Target, a BTB domain-containing protein from Neognathae (possibly a single domain of it): MGGRVQISFPQHAAALLESLNLLRLEGKFCDVHVHVGGRIFPAHKSVLAAASPFFHDKLLLQDGARLLLPPAIDPDAFEGLLHLIYSGHGGGAGVPVGGSGGIL

Starting binder, a 122-residue nanobody: QVQLQESGGGLVQAGGSLRLSCAVSGSGFRIQEMDWYRQAPGKQRELVASLMSTGRTEYADSVKGRFTITRDNAKNTVYLQMNSLKPEDTAVYYCHAIVRLSSQPGVLDDYWGQGTQVTVSS

This is the structural model for those sequences.
């Protein structure tokens, strides 16, 4: 039994996600470019897929460096969704209706 | 502020080779993706080759094994080596860059060159 040391980082997930968000904002290590209404957002496929069953399925079907979202999606609403995915904070009126159980 | 200039186009016999170059000039940006598109008469513009800043490349099925995209980071220049050219490769080839402007975190902008003509005769 003895001799083991347990190491725990209670804020590890939050700190890691914050670091990933900084990388996203700088466009670093991003492996997908999401095209929404003429705007282009850099992101990490693994973060999108882990956060959203929609992106999980979409990215499995479109194994490429670009993801084209439908024209009906508002780029400002999508930018808000990215912030939510990478930080866990949902902003005001920009969040999609009926999304309490799922992200997009 | 970001400008792209293609060069290296021209007339070539079927089976021949050309190397296109695209020089990117300006300041205040970081290149996130460099692409080559082409547009033949009466057709829509199509992606030919793509190079992400991660090093990942993608190619249209019609050019796989014949075309190679590369980048010289020191010169901010991307190349398209086109081998085994066919008449159906005849098109205007456009350089396309996706960049992050220093002033716009989390969003990218794109820029297009003016195009260079490639004509492959049989």
């Amino acid at each position: 039994m003895g001799g083991r040391v347990q190491i725990s980082f209670p804020q590890h997930a939050a700190a890691l996600l914050e670091s990933l968000n900084l990388l996203r904002l700088e466009g670093k290590f991003c492996d997908v470019h999401v095209h929404v209404g003429g705007r282009i957002f850099p992101a990490h496929k693994s973060v999108l897929a882990a956060a959203s069953p929609f992106f999980h399925d979409k990215l499995l079907l479109q194994d490429g460096a670009r993801l084209l979202l439908p024209p009906a999606i508002d780029p400002d609403a999508f930018e808000g969704l990215l912030h939510l995915i990478y930080s866990g904070h949902g902003g005001g009126a920009g969040v999609p209706v009926g999304g309490s159980g799922g992200i997009l | 502020q970001v400008q792209l200039q293609e060069s290296g186009g021209g007339l070539v016999q079927a089976g021949g080779s050309l190397r296109l170059s695209c020089a990117v000039s300006g300041s205040g940006f970081r290149i996130q993706e460099m692409d080559w598109y082409r547009q033949a008469p009466g057709k829509q513009r199509e992606l030919v080759a793509s190079l992400m800043s991660t090093g990942r490349t993608e190619y249209a099925d019609s050019v796989k094994g014949r075309f190679t995209i590369t980048r010289d980071n020191a010169k901010n220049t991307v190349y398209l080596q086109m081998n085994s050219l066919k008449p159906e490769d005849t098109a205007v080839y456009y350089c396309h860059a996706i960049v992050r402007l220093s002033s716009q975190p989390g969003v990218l902008d794109d820029y297009w060159g003016q195009g260079t003509q490639v004509t492959v005769s049989s």

The site on the target comprised a helix end and loop (Leu25, Glu26, Gly27), a strand surface (His33, Arg39 to Pro42) and the stretch from Asp63 to Arg66. Numbering ran sequentially along each chain, with no antibody scheme. All structures and binding effects were computed, and none was measured.

The first variant carried T54N and V107E. Binder Thr54, in CDR2, had rested against target Phe29, and Val107, in CDR3, against target Phe41. Summary for the pair: a large predicted setback. No reliable binding mode emerged. Both mutations put more polar groups beside aromatic rings, but their effects could not be separated.

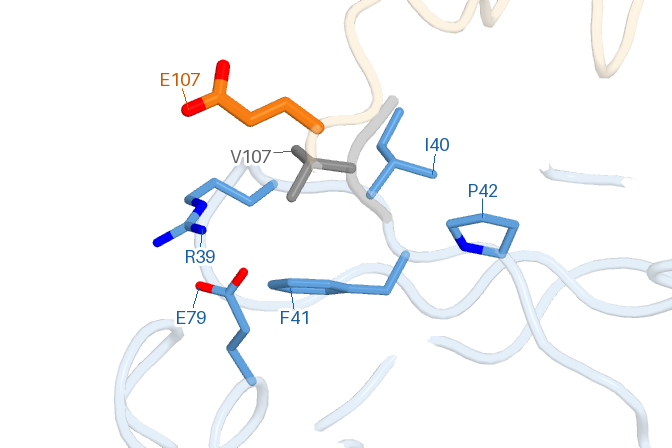
V107E overlaid on the parent pose near target Arg39 and Phe41, with the old side chain gray, the new one orange and target residues blue. In every panel, a dashed line is a polar contact in that particular model; the text follows the consensus of the predictions, so the two can differ.

Next came E33Y and G106V. Binder Glu33, in CDR1, had hydrogen-bonded to target His33, while Gly106, in CDR3, had made a backbone-to-backbone hydrogen bond with target Leu25. The likely effect was much weaker predicted binding. The complex became uncertain, perhaps because added bulk disturbed one of those bonds.

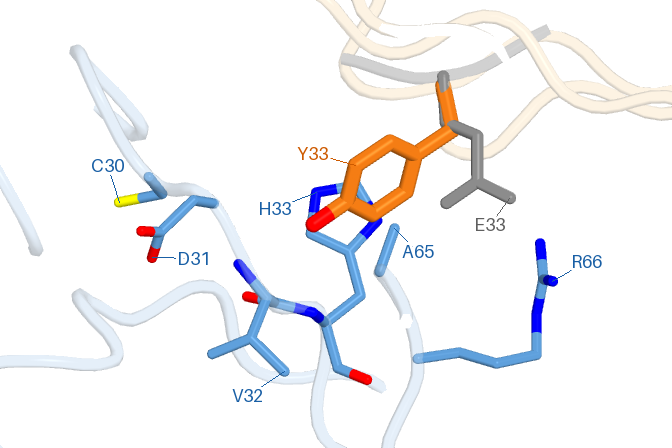
E33Y overlaid on the parent pose near target His33 and Arg66.

R56F and P105N changed binder Arg56 (CDR2), which had held target Asp63 by a salt bridge and a hydrogen bond to its backbone, and Pro105 (CDR3), which had touched target Leu25. Honestly, the mutant looked like a long step backward in the model. It had no dependable placement. Phenylalanine could not reproduce arginine's polar interactions, which may have contributed.

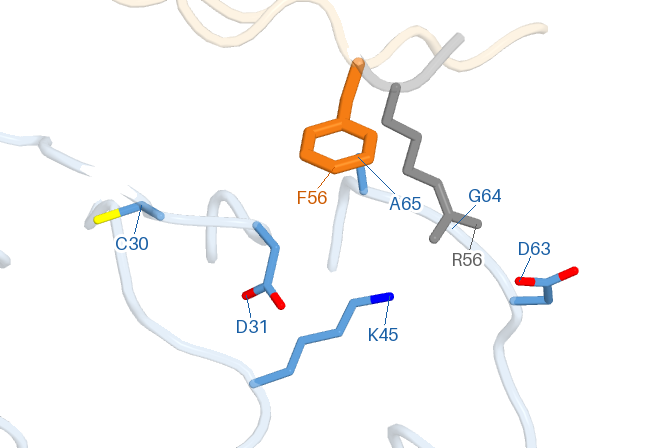
R56F with target Lys45, Asp63 and Gly64.

S50F was paired with P105I. Binder Ser50, in CDR2, had lacked a stable partner, and Pro105 had lain against target Leu25. The pair was flagged as a possible no-op for predicted affinity, and the parent sequence was kept. Ile105 still touched target Leu25 and Phe50 reached target Ala65, but binder Glu58 and Val107 lost their packing on target Ala65 and Phe41, respectively. Gains and losses may have cancelled.

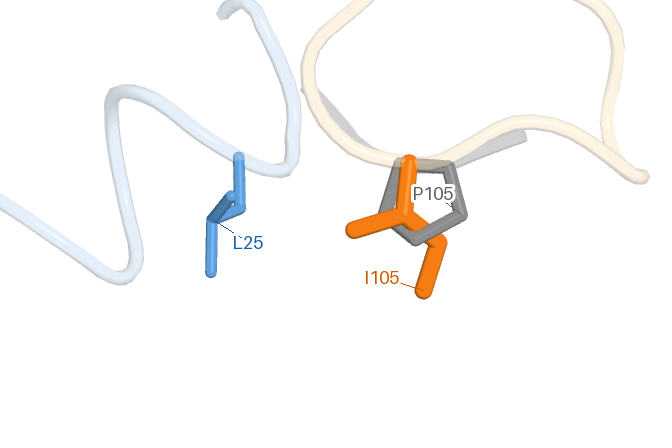
P105I beside target Leu25.

S50Q and V107F replaced the unengaged binder Ser50 and the valine facing target Phe41. With these in place, the binder was predicted to fall far short of the parent sequence. Phe107 retained the Phe41 contact, while Gln50 only grazed target Ala65 and Arg66. Binder Met52 gained target Val32, but binder Glu58 lost both its hydrogen bond and its packing with Ala65, a plausible cost.

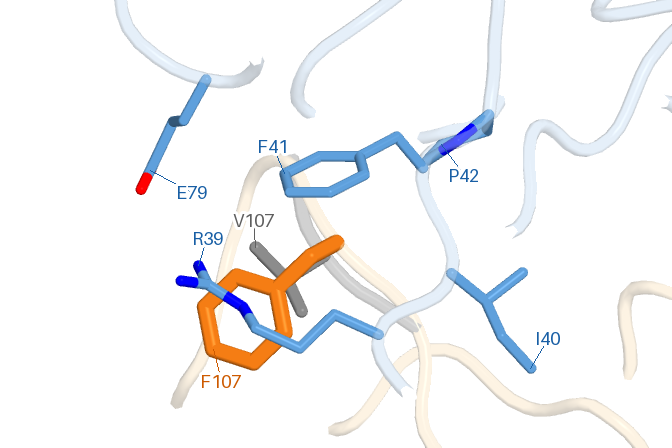
V107F with target Arg39, Phe41 and Glu79.

R56K and L108P altered the binder arginine paired with target Asp63, along with CDR3 Leu108, which had covered target His33, Ile40 and Pro42 and bonded to the Ile40 backbone. Summary for this variant: a severe computed setback. No trustworthy complex formed. Proline lacks an amide hydrogen and restricts the chain, so it may have broken the backbone pairing.

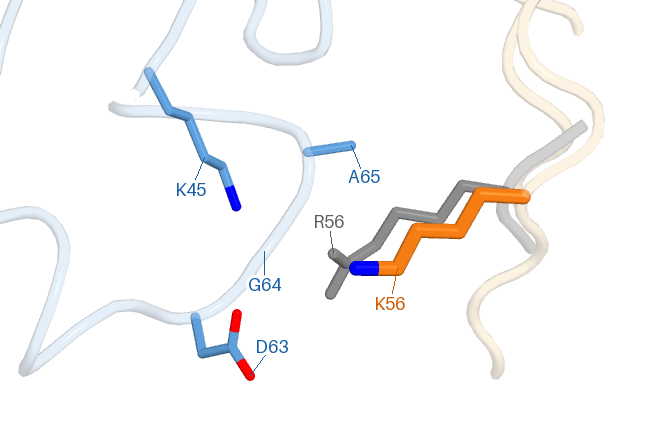
R56K overlaid on the parent pose near target Lys45 and Asp63.

D35N and G106T followed. Binder Asp35, in CDR1, had made no lasting contact, whereas Gly106 had bonded to target Leu25. The expected effect was that binding got much weaker. The binder's position was unresolved; a branched threonine might have fitted poorly where glycine let the loop turn.

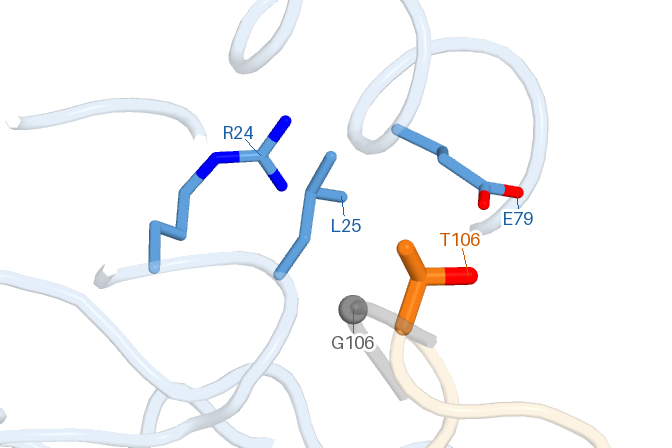
G106T overlaid on the parent pose near target Arg24, Leu25 and Glu79.

G106L and D110N both lay in CDR3, where Gly106 had met the backbone of target Leu25 and Asp110 had leaned on target Ile40. Frankly, the prediction looked like a major step backward, with no settled binding mode. Asparagine largely preserved aspartate's shape, making leucine's bulk the likelier cause, although the lost charge could also have mattered.

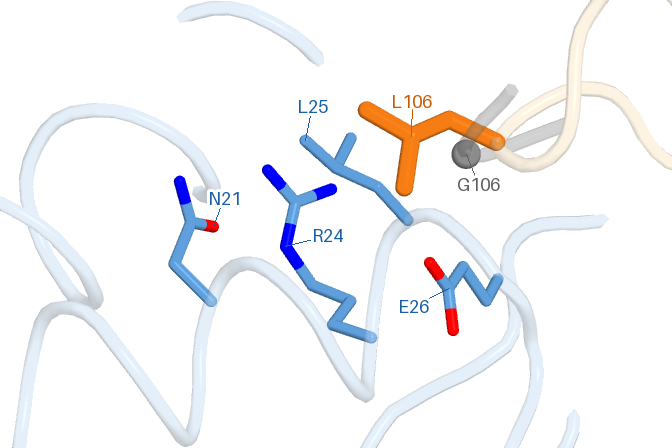
G106L overlaid on the parent pose near target Arg24, Leu25 and Glu26.

D35E and M52S lengthened the unengaged binder Asp35 and shortened CDR2 Met52, which had spanned target Asp31, His33 and Ala65. The flag here was a possible large loss of modelled affinity. No convincing arrangement was found. Serine may have offered too little nonpolar surface, or the longer glutamate may have crowded its surroundings.

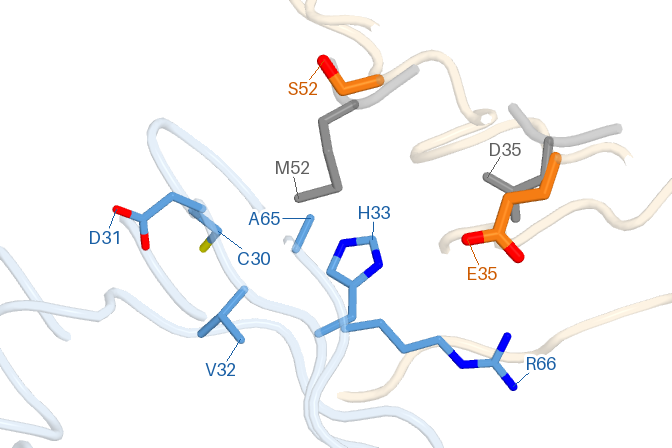
M52S and D35E with target Asp31, His33, Ala65 and Arg66.

T54S and G106T removed a methyl group from the binder threonine touching target Phe29 and added a side chain to the glycine bonded to target Leu25. With both in place, the binder greatly underperformed the parent sequence in the calculation and could not be placed reliably. G106T had now fared poorly with different partners, which cast suspicion on it.

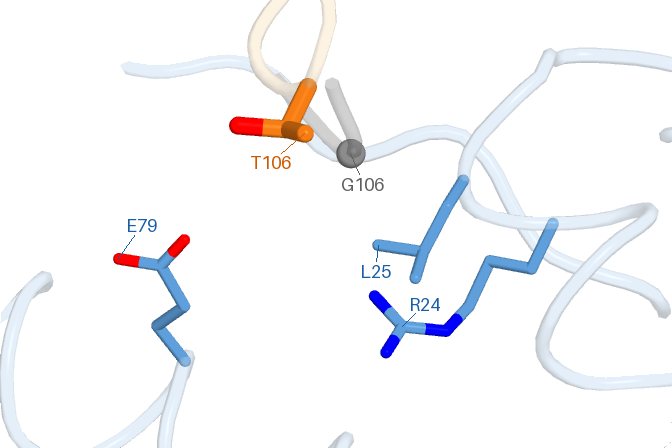
G106T with target Arg24, Leu25 and Glu79.

I98V and V107W trimmed CDR3 Ile98, which had contacted target Ile40, and enlarged the valine on target Phe41. Summary for these mutations: a large predicted setback. The geometry remained uncertain. Together with the V107F variant, this hinted that aromatic bulk at binder position 107 was unhelpful, though neither mutation was tested alone.

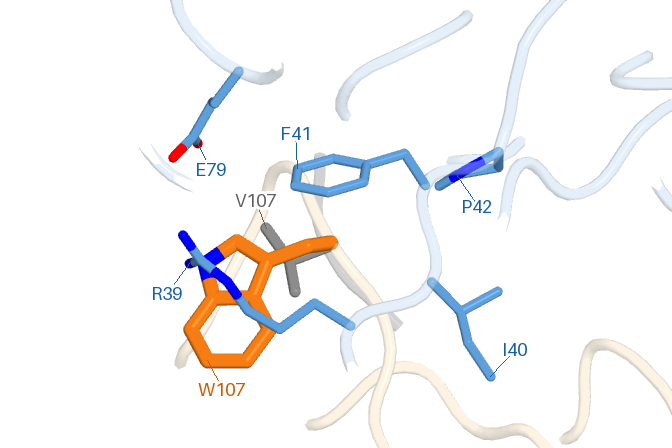
V107W with target Arg39, Phe41 and Pro42.

M52F and P105R replaced the binder methionine lying across target Asp31, His33 and Ala65 and the proline on target Leu25. The predicted effect was much stronger binding, and this variant became the parent sequence. Phe52 sat against Ala65. Arg105 kept the Leu25 contact and added a salt bridge to target Glu26, while binder Arg56 lost its salt bridge and binder Glu58 its packing. A rigid ring on the small alanine, or a long cationic side chain at the acidic helix end, could have outweighed those losses.

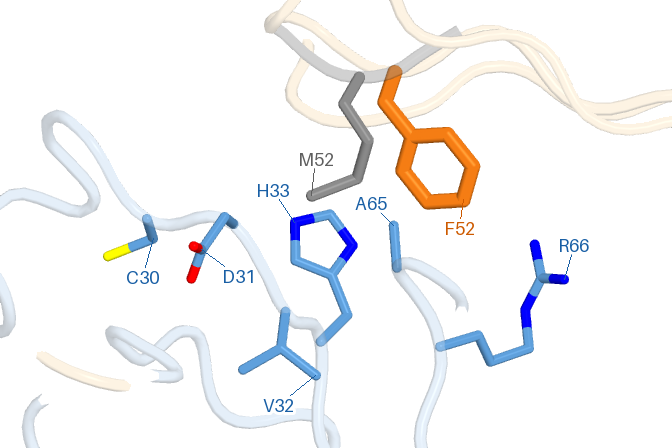
M52F with target Asp31, His33 and Ala65.

On that background, I98R and G106F changed the binder's contact with target Ile40 and its backbone link to target Leu25. Honestly, the modelled mutant looked like a big step backward. It adopted no clear pose, possibly because a charge suited the nonpolar Ile40 poorly or because the ring crowded the helix end.

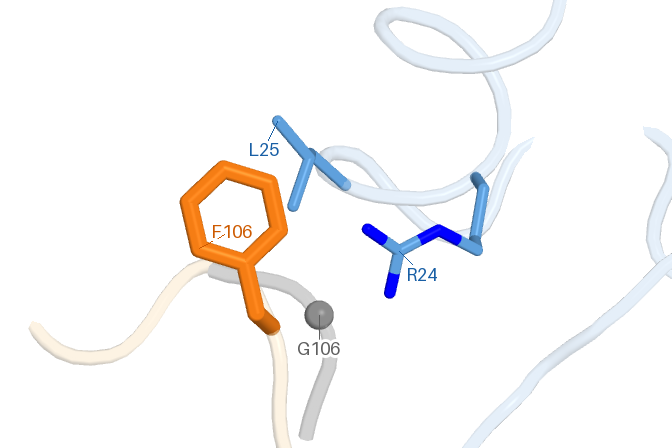
G106F overlaid on the parent pose near target Arg24 and Leu25.

G106L and L108P altered the CDR3 residues whose backbones had paired with target Leu25 and Ile40. This variant was flagged for a possible steep drop in predicted affinity. The complex was poorly defined, as might follow from straining both backbone attachments at once.

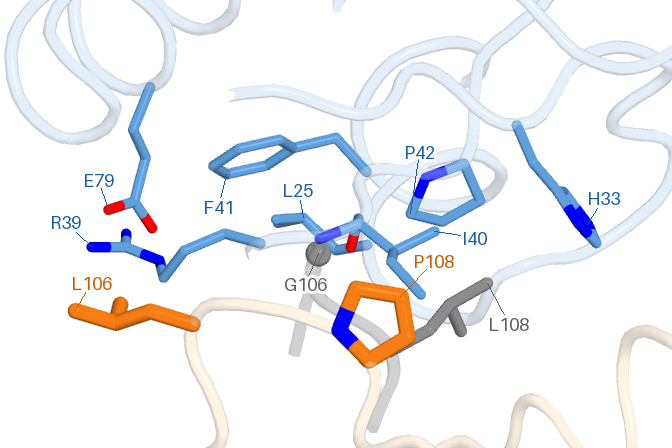
G106L and L108P overlaid on the parent pose near target Leu25, His33 and Ile40.

R56N was then combined with G106L. Binder Arg56 had bonded to the backbone of target Asp63 and touched target Gly64, and Gly106 had held target Leu25. With these mutations, the binder was computed to trail the parent sequence badly. No contacts could be assigned with confidence; shorter reach at 56 and crowding at 106 were both plausible causes.

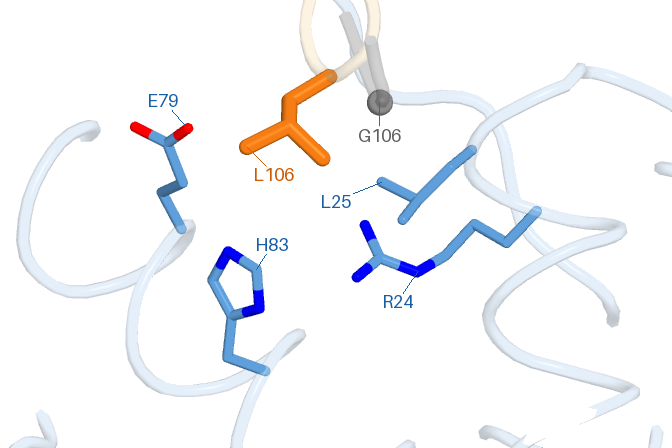
G106L with target Arg24, Leu25, Glu79 and His83.

R56S and G106S put serines at the same binder positions, which had faced target Asp63 and Gly64, and target Leu25, respectively. Summary for the serine pair: a large setback in the prediction. Ser106 kept the backbone bond and added a hydrogen bond to target Glu79, but Ser56 had no stable partner. Binder Arg105 stopped packing against Leu25, although binder Glu58 and Val107 regained target Gly64 and Phe41. The arginines' lost contacts probably counted for more than these gains.

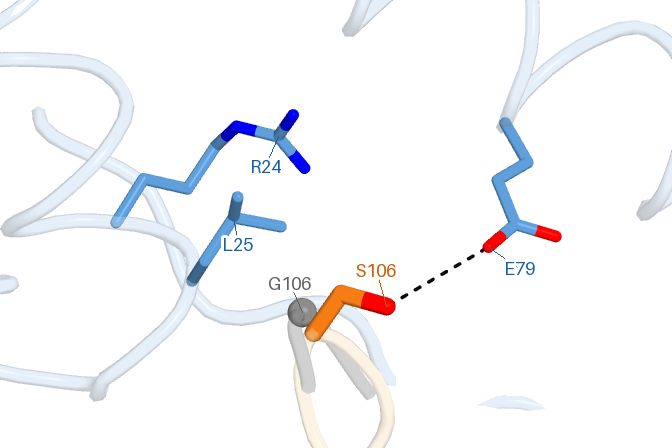
G106S with target Arg24, Leu25 and Glu79.

Q32H and V107E came next. Binder Gln32, in CDR1, had only brushed target Gly27 and His33, and Val107 had sat loosely by target Arg39, Ile40 and Pro42. The expected effect was stronger binding, and the variant became the parent sequence. His32 settled against Gly27. Glu107 lay along target Arg39 and Phe41 and formed a salt bridge with Arg39, which may have offset repulsion from nearby target Glu79. The earlier loss with V107E therefore probably reflected T54N or the different background.

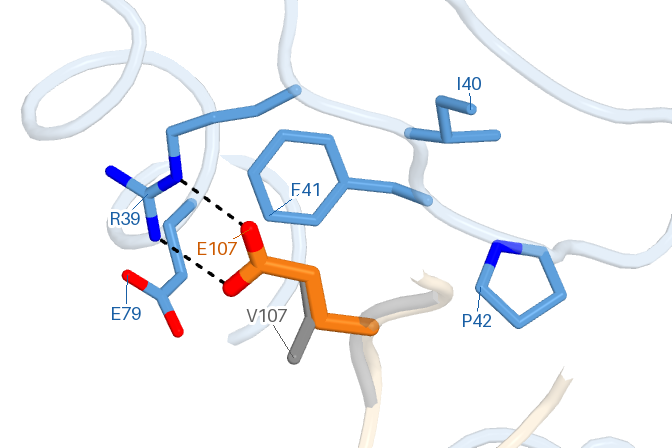
V107E with target Arg39, Phe41 and Glu79.

F52V and R105V shortened binder Phe52, which had rested on target Ala65, and Arg105, whose only steady contact in this parent was target Leu25. Frankly, this mutant looked like a step backward in the model. Val105 still touched Leu25, but Val52 scarcely reached Ala65. Reduced packing at 52 was the more visible explanation, though losing the charge at 105 could have contributed.

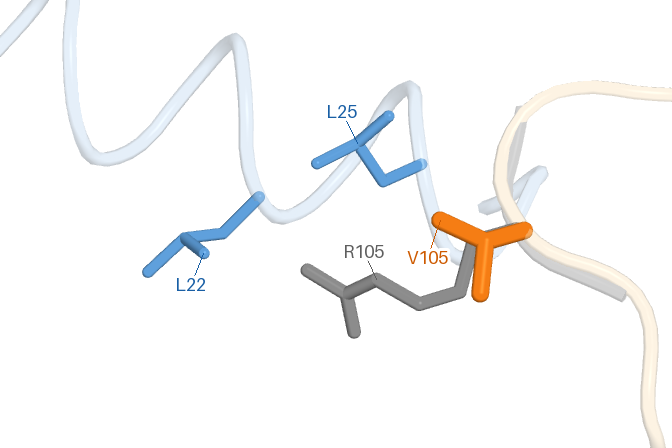
R105V with target Leu22 and Leu25.

S50Y and R100T changed binder Ser50, by now hydrogen-bonded to target Arg66, and CDR3 Arg100, which had bonded to the backbones of target Leu25 and Glu26. Flag on the pair: a possible large loss of computed affinity. No credible pose remained. Threonine was probably too short to reach the helix end, and tyrosine may have crowded Arg66, although phenylalanine at 50 had been tolerated in an earlier background.

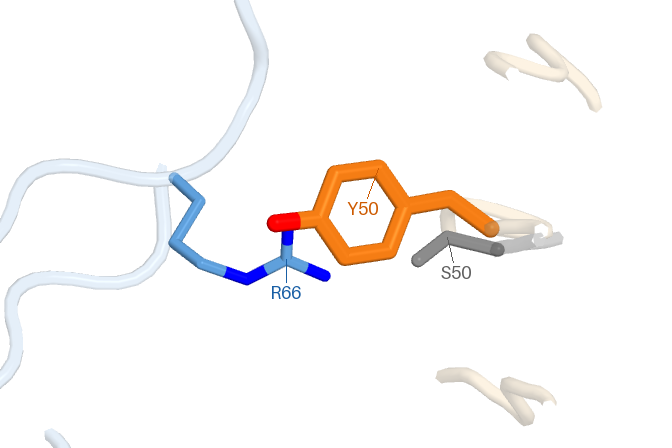
S50Y overlaid on the parent pose near target Arg66.

The best design carried Q32H, M52F, P105R and V107E, had a confidently modelled interface and was predicted to be far better than the start: QVQLQESGGGLVQAGGSLRLSCAVSGSGFRIHEMDWYRQAPGKQRELVASLFSTGRTEYADSVKGRFTITRDNAKNTVYLQMNSLKPEDTAVYYCHAIVRLSSQRGELDDYWGQGTQVTVSS

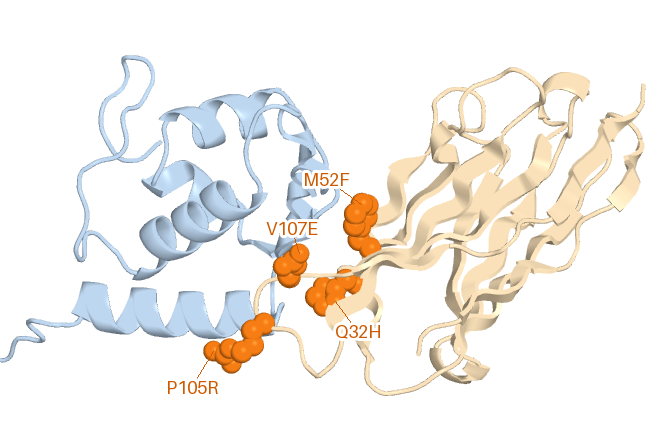
The final complex, with the target pale blue, the binder pale orange and side chains that differ from the start as orange spheres.

Overall, the predictions favored a CDR3 attached through its backbone, with binder Gly106 on target Leu25 and binder Leu108 on target Ile40, backed by binder Ile98 and Asp110. Around it they favored long, basic Arg100 and Arg105 at the target's helix end, acidic Glu107 beside target Arg39, aromatic Phe52 on target Ala65 and His32 on target Gly27. In the final model, binder Glu33, Asp35, Ser50 and Glu58 gave target Arg66 an acidic, polar surround, and binder Arg56 paired with target Asp63.

The predictions disfavored every variant that replaced binder Gly106 or Arg56, as well as those with proline at 108, aromatics at 107 or small residues at 52. Because mutations always came in pairs, each of these preferences remained an inference, with keeping glycine at 106 the most consistently supported.